# Redesigning a minibinder for bacterial holo-[acyl-carrier-protein] synthase

Our target was bacterial holo-[acyl-carrier-protein] synthase.

Target sequence: MRIIGLGTDIVEISRIKAVLEKFSGRFHDRVYTEMELMLGESKSGHIAYYAGRWAAKEAAAKALGCGIGENCAFTDIEILNDDNGRPILTFSGAAAKFAESLNVSEVKLSISHENHYAVATVIICGEDN

Starting binder: MSDEALEFLLDIFIFLLENGAFSGYFDEDGKLKSEPSAADPEVQRRARELLDEFRRRFPDEEI

Modelled complex:
């Protein structure tokens, strides 16, 4: 087991609020998967939820080493919850292929927020070759 | 605003968010500030280029 990458990101929740209000569904569709949007509809504090997922996706792209772009779209990263409510991050599409090329075997994610900020940290692990 | 203009403007907003420059350019209501700026000179140069491109491509649209 080796660490492939580490990423962290912090975002001001009011900035996410401003973008959601100006673009509404366009921002949603650009950044979040359909399942993330369905889960978000049931959350109190909707803005903090979306801000936390934004930070998590940015952190994950940093941990992969490619950033958001050709190898990793925002919607290639999906953060849902396990039965205990912990966030679980999975890759799909181009990001999954990129992660596979790096021998990624495990992704660790933590999200935290307070009234003004959301922060996420992602550690990407793989097996030795 | 046209779909094309909204998509371009959204790209600008995402760029500014990713580079920590959003609040230097837009207020809490999402309106462009009268004297927008970013601390990183390269980010400021790129943001000004993108805003100028938006105005050139969509001259009848308001940011």
């Amino acid at each position: 087991m080796r660490i492939i990458g580490l990423g962290t990101d912090i975002v001001e929740i009011s900035r996410i609020k401003a973008v959601l209000e100006k673009f509404s569904g366009r921002f949603h569709d650009r950044v979040y998967t359909e399942m993330e949007l369905m889960l978000g509809e049931s959350k109190s504090g909707h803005i903090a939820y979306y801000a936390g997922r934004w930070a998590a996706k940015e952190a994950a792209a940093k941990a992969l080493g490619c950033g958001i772009g050709e190898n990793c779209a925002f919607t290639d990263i999906e953060i849902l919850n396990d039965d205990n409510g912990r966030p679980i991050l999975t890759f799909s599409g181009a990001a999954a292929k990129f992660a596979e090329s790096l021998n990624v075997s495990e992704v660790k994610l933590s999200i935290s927020h307070e009234n003004h900020y959301a922060v996420a940290t992602v550690i990407i692990c793989g097996e030795d070759n | 605003m046209s779909d094309e203009a909204l998509e371009f403007l959204l790209d600008i907003f995402i760029f500014l968010l990713e580079n920590g420059a959003f609040s230097g350019y837009f207020d809490e209501d999402g309106k462009l500030k009268s004297e927008p700026s970013a601390a990183d000179p390269e980010v400021q140069r790129r943001a000004r280029e993108l805003l100028d491109e938006f105005r050139r491509r969509f001259p009848d649209e308001e940011i």

Every structure and binding outcome here was computed, and none was measured in an experiment.

## F to I at 13, D to S at 27

After F to I at position 13 and D to S at position 27, the binder showed a predicted loss in affinity relative to the starting design. On its first helix, F13 had rested against target K22 and F23, whereas I13 met V19 and F23. Binder D3 also stopped packing against target R26. Loop position 27 made no lasting contact either way, but we could not separate the substitutions' effects.

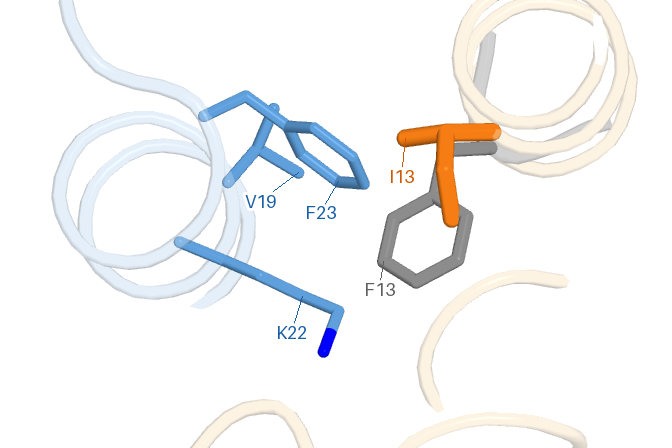
F to I at position 13 beside target V19, K22 and F23, with the old side chain gray, the new one orange and target residues blue. Throughout, dashed lines are the polar contacts of just the one model drawn; a bond that most other predictions lack is treated as absent in the text.

## D to Y at 3, L to M at 17

The design with D to Y at position 3 and L to M at position 17 was a far weaker predicted binder than the running best. D3 had formed a salt bridge with target R26, and L17 had nestled against target R15, V19 and W54. The new complex could not be modelled reliably, though tyrosine necessarily gave up the charge pairing.

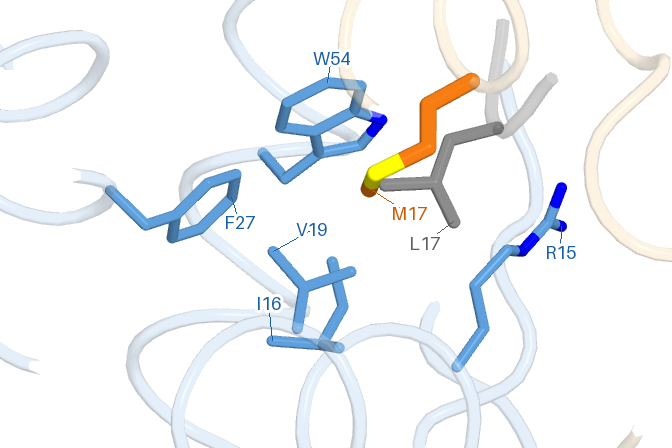
L to M at position 17, with target R15, I16, V19, F27 and W54.

## E to D at 7, L to F at 10

With E to D at position 7 and L to F at position 10, the predicted interaction lost much of its strength. E7 had paired with target R26 and R30, while L10 sat among target F23, R26, F27 and R30. No dependable pose emerged. Perhaps the ring crowded that pocket, or the shorter acid fell short.

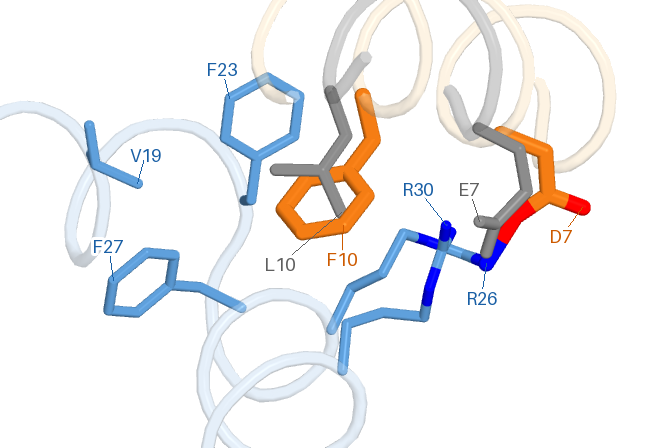
L to F at position 10 and E to D at position 7, with target F23, R26, F27 and R30.

## D to T at 3, I to N at 63

After D to T at position 3 and I to N at position 63, predicted affinity fell, and the binder's placement was uncertain. I63, at the tail, had only grazed target K22, so I suspected that losing the salt bridge to target R26 mattered more.

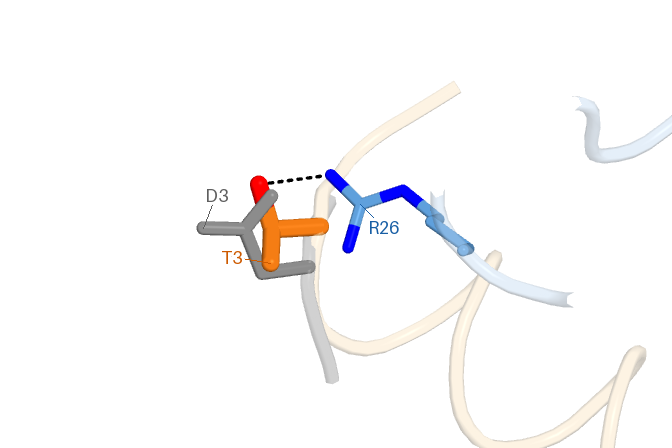
D to T at position 3, with target R26.

## S to Y at 23, G to Y at 30

S to Y at position 23 with G to Y at position 30 made a weaker predicted binder. S23, on the second helix, had touched target R15, and loop residue G30 had skimmed target A18 and K22. The rings may have been hard to accommodate, but there was no trustworthy pose to check.

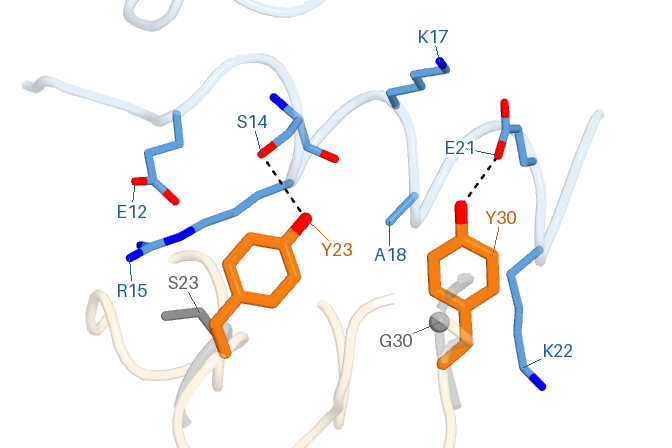
G to Y at position 30 and S to Y at position 23, with target R15, A18 and K22.

## D to Y at 3, L to W at 17

The modelled interaction weakened sharply with D to Y at position 3 and L to W at position 17. Again the pose was unresolved, and again the acid facing target R26 was gone. Tryptophan may also have been too bulky for leucine's place beside target W54.

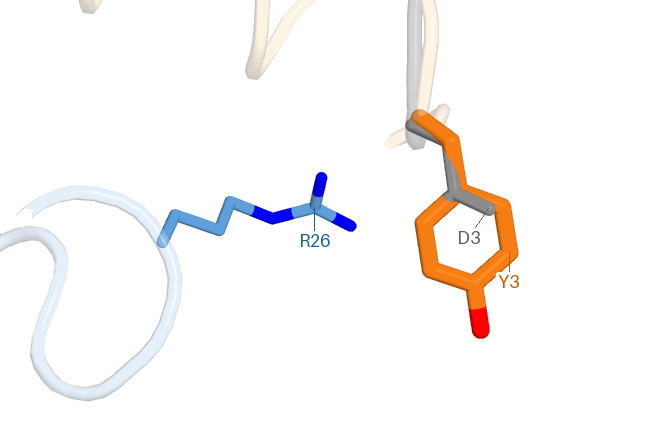
D to Y at position 3 near target R26, with the variant laid onto the earlier design's pose.

## L to I at 10, E to V at 28

After L to I at position 10 and E to V at position 28, the binder lost predicted affinity. I10 kept all of leucine's partners, and V28, like E28, only brushed target A18. Binder I14 even gained target F27, and the backbone of binder G30 hydrogen-bonded to target K22. The contacts did not explain the loss.

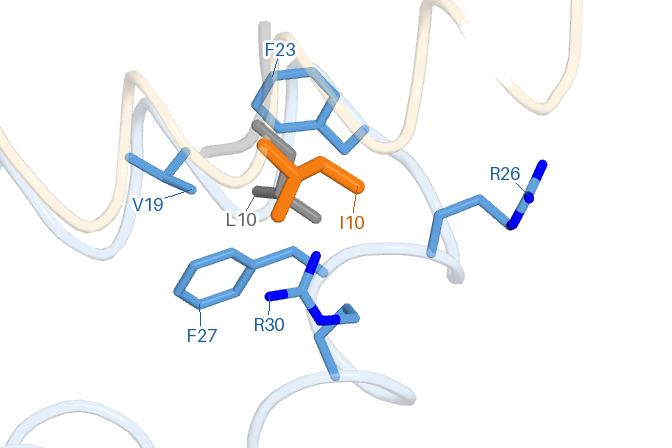
L to I at position 10, with target V19, F23, R26, F27 and R30.

## L to M at 6, E to D at 7

The design with L to M at position 6 and E to D at position 7 was a stronger predicted binder and became the running best. M6 lay against target F23 and R26, as leucine had. D7 kept the salt bridge to target R26 but lost the one to R30. Flexible methionine may have fitted better, though the contacts showed no obvious gain.

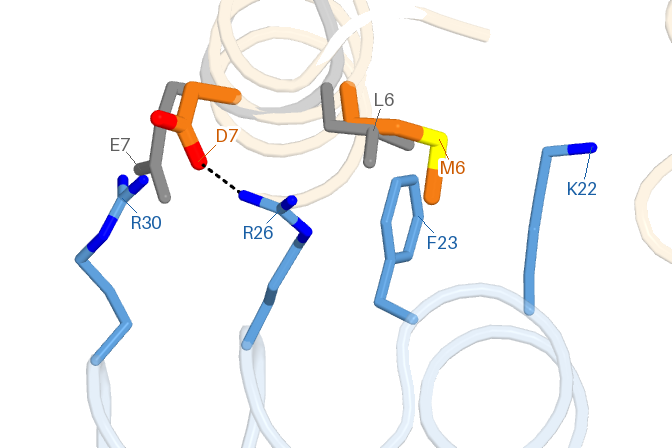
L to M at position 6 and E to D at position 7, with target K22, F23, R26 and R30.

## L to F at 10, E to P at 18

With L to F at position 10 and E to P at position 18, the predicted interaction lost a great deal of strength, leaving no credible pose. E18 had leaned on target W54, close to the like-charged E58. Proline removed that charge but could have disrupted the helix. F10 had now featured in both this and an earlier large loss, suggesting a poor fit.

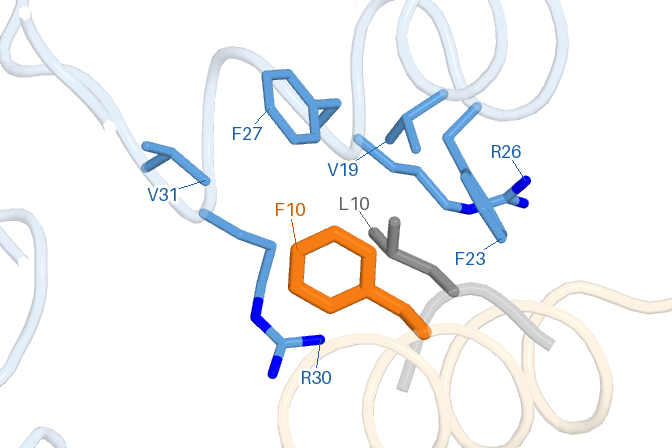
L to F at position 10, with target F23, R26, F27 and R30.

## F to Y at 13, F to L at 22

After F to Y at position 13 and F to L at position 22, the binder gained predicted affinity, and both substitutions were carried forward. Y13 stayed against target K22 and F23. On the second helix, L22 kept target R15 but gave up A18 and V19. Binder L17 also left target V19, while binder E18 reached target E58. These shifts offered no clear reason for the gain.

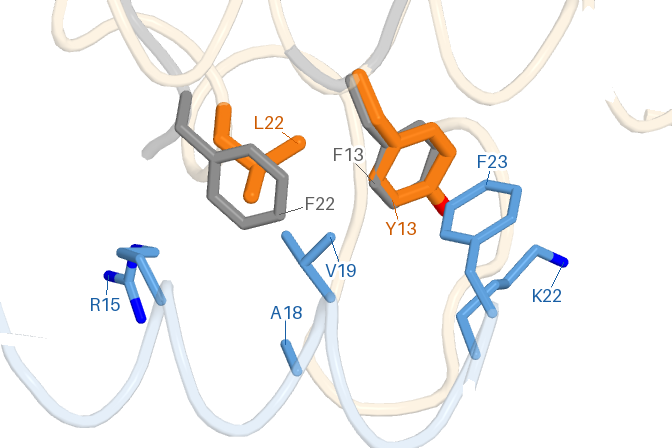
F to Y at position 13 and F to L at position 22, with target R15, A18, V19, K22 and F23.

## D to W at 7, L to Y at 17

D to W at position 7 with L to Y at position 17 made a far weaker predicted binder. W7 traded the salt bridge for packing on target R26 and R30. L17 had sat against target I16 and W54, whereas Y17 met V11, W54 and E58 and hydrogen-bonded to D9 and W54. Binder E18 lost target W54. The new bonds apparently could not repay the lost charge pairing and altered packing.

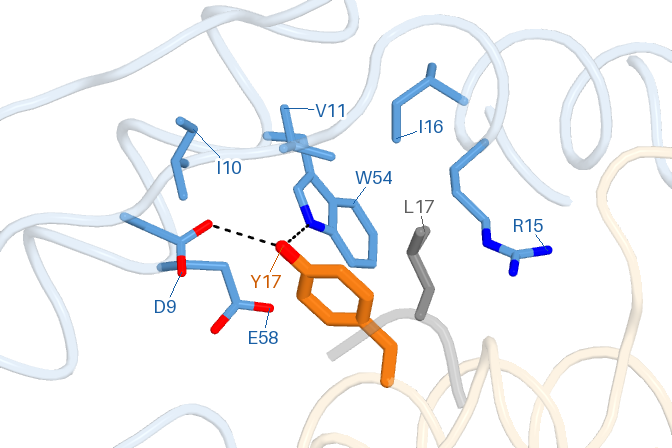
L to Y at position 17, with target D9, V11, I16, W54 and E58.

## M to Y at 6, D to W at 7

The predicted interaction lost strength with M to Y at position 6 and D to W at position 7. Y6 kept target F23 and R26, while W7 again replaced a salt bridge with packing. Binder L10 lost target R30. This arginine-rich patch seemed to prefer an acid to a ring.

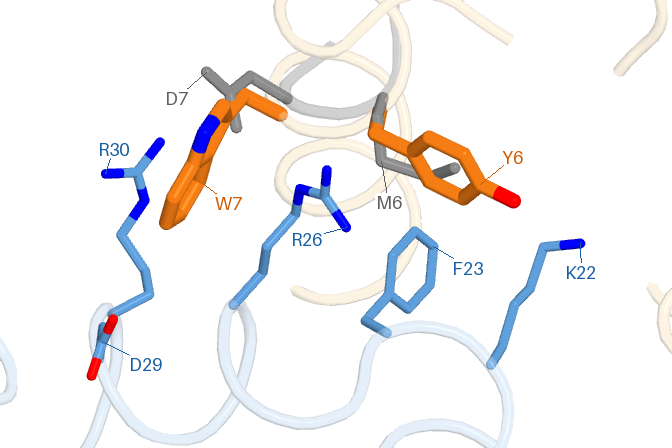
M to Y at position 6 and D to W at position 7, with target F23, R26 and R30.

## Y to V at 13, E to Q at 18

After Y to V at position 13 and E to Q at position 18, predicted affinity was roughly level with the running best, which we kept. V13 held target F23 and exchanged K22 for V19. Q18 replaced the like-charge pairing with target E58 by a hydrogen bond and added target F74. The substitutions may have offset each other, or both mattered little.

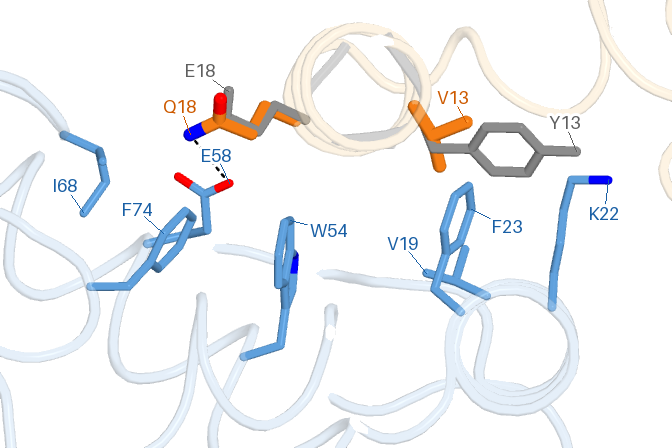
E to Q at position 18 and Y to V at position 13, with target V19, K22, F23, W54, E58 and F74.

## D to P at 7, L to M at 10

The design with D to P at position 7 and L to M at position 10 was a weaker predicted binder. M10 preserved leucine's contacts, but P7 hardly reached target R26. The missing salt bridge, and a proline within the helix, were plausible causes.

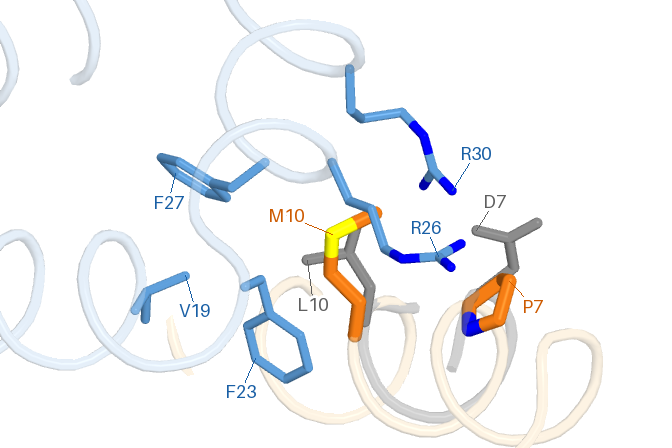
L to M at position 10 and D to P at position 7, with target F23, R26, F27 and R30.

## L to I at 9, L to N at 10

The modelled interaction became far weaker with L to I at position 9 and L to N at position 10, and no convincing pose was found. Both leucines had pressed against target F23. A small, polar asparagine probably suited that greasy surface poorly.

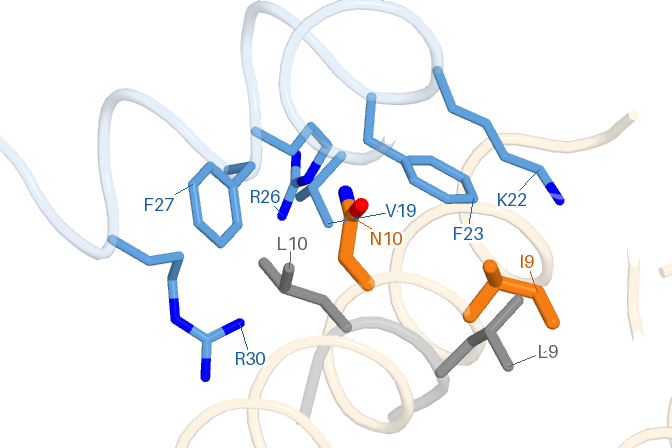
L to N at position 10 and L to I at position 9, with target F23, R26, F27 and R30.

## Y to A at 13, G to M at 30

After Y to A at position 13 and G to M at position 30, the binder gained predicted affinity and became the running best. A13 kept target F23 but released K22. Where G30 had scarcely met target K22, M30 packed against A18, K22 and F23. Removing the ring may have made room for methionine, although neither substitution was tested alone.

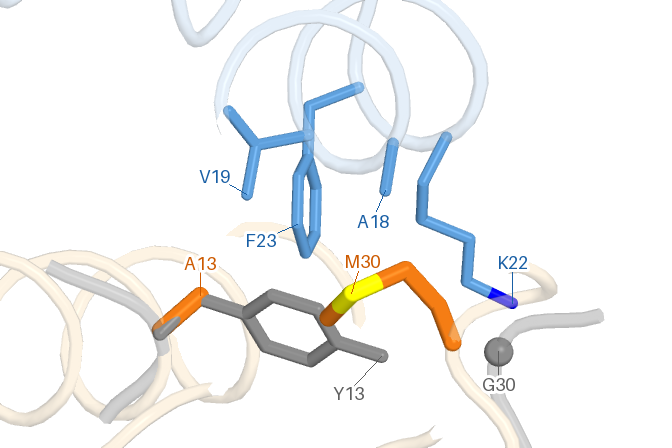
G to M at position 30 and Y to A at position 13, with target A18, V19, K22 and F23.

## M to L at 6, L to E at 10

M to L at position 6 with L to E at position 10 made a far weaker predicted binder. L6 kept target F23 and R26 but lost K22. E10 hydrogen-bonded to the backbone of target F27 instead of packing against that residue. Placing a charge in this pocket was the likelier cost, since leucine had served at position 6 before.

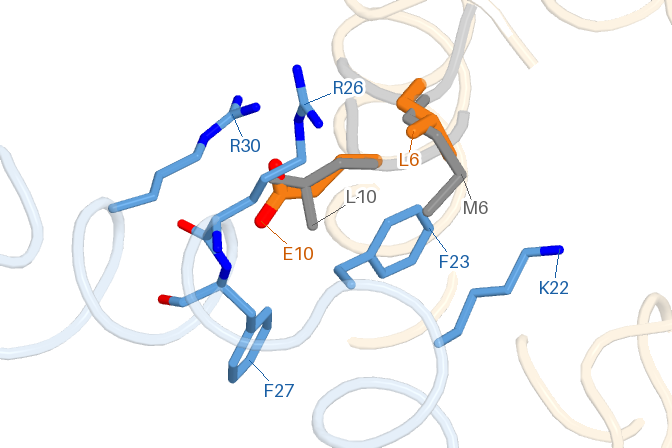
L to E at position 10 and M to L at position 6, with target K22, F23, R26, F27 and R30.

## What the predictions favored

The best design carried M6, D7, A13, L22 and M30. It had a confidently modelled interface and was predicted to bind far better than the start.

Final binder: MSDEAMDFLLDIAIFLLENGALSGYFDEDMKLKSEPSAADPEVQRRARELLDEFRRRFPDEEI

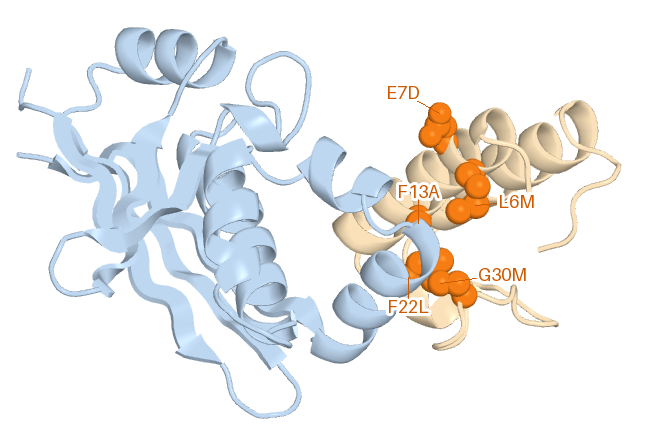
The whole final complex, with the target pale blue, the binder pale orange and side chains that differ from the start as orange spheres.

The predictions favored a nonpolar face on the binder's first helix, with M6, L9, L10, A13 and I14 covering the surface around target F23 and F27, and L17 against target I16, F27 and W54. Every design replacing L10 or L17 fared worse, though always alongside another substitution.

They also favored acids bordering that face: D3 and D7 for target R26, and D11 for target R30. Binder E18 met target W54 and F74, and neutralizing it brought no net gain in the pairing tried. Binder L22, S23 and the backbone of F26 held target R15. Position 13 could be small when methionine at loop position 30 covered target A18, K22 and F23.

What the predictions discouraged was removing the acids at positions 3 and 7, putting polar or aromatic side chains at 10, enlarging 17, or placing proline in the first helix.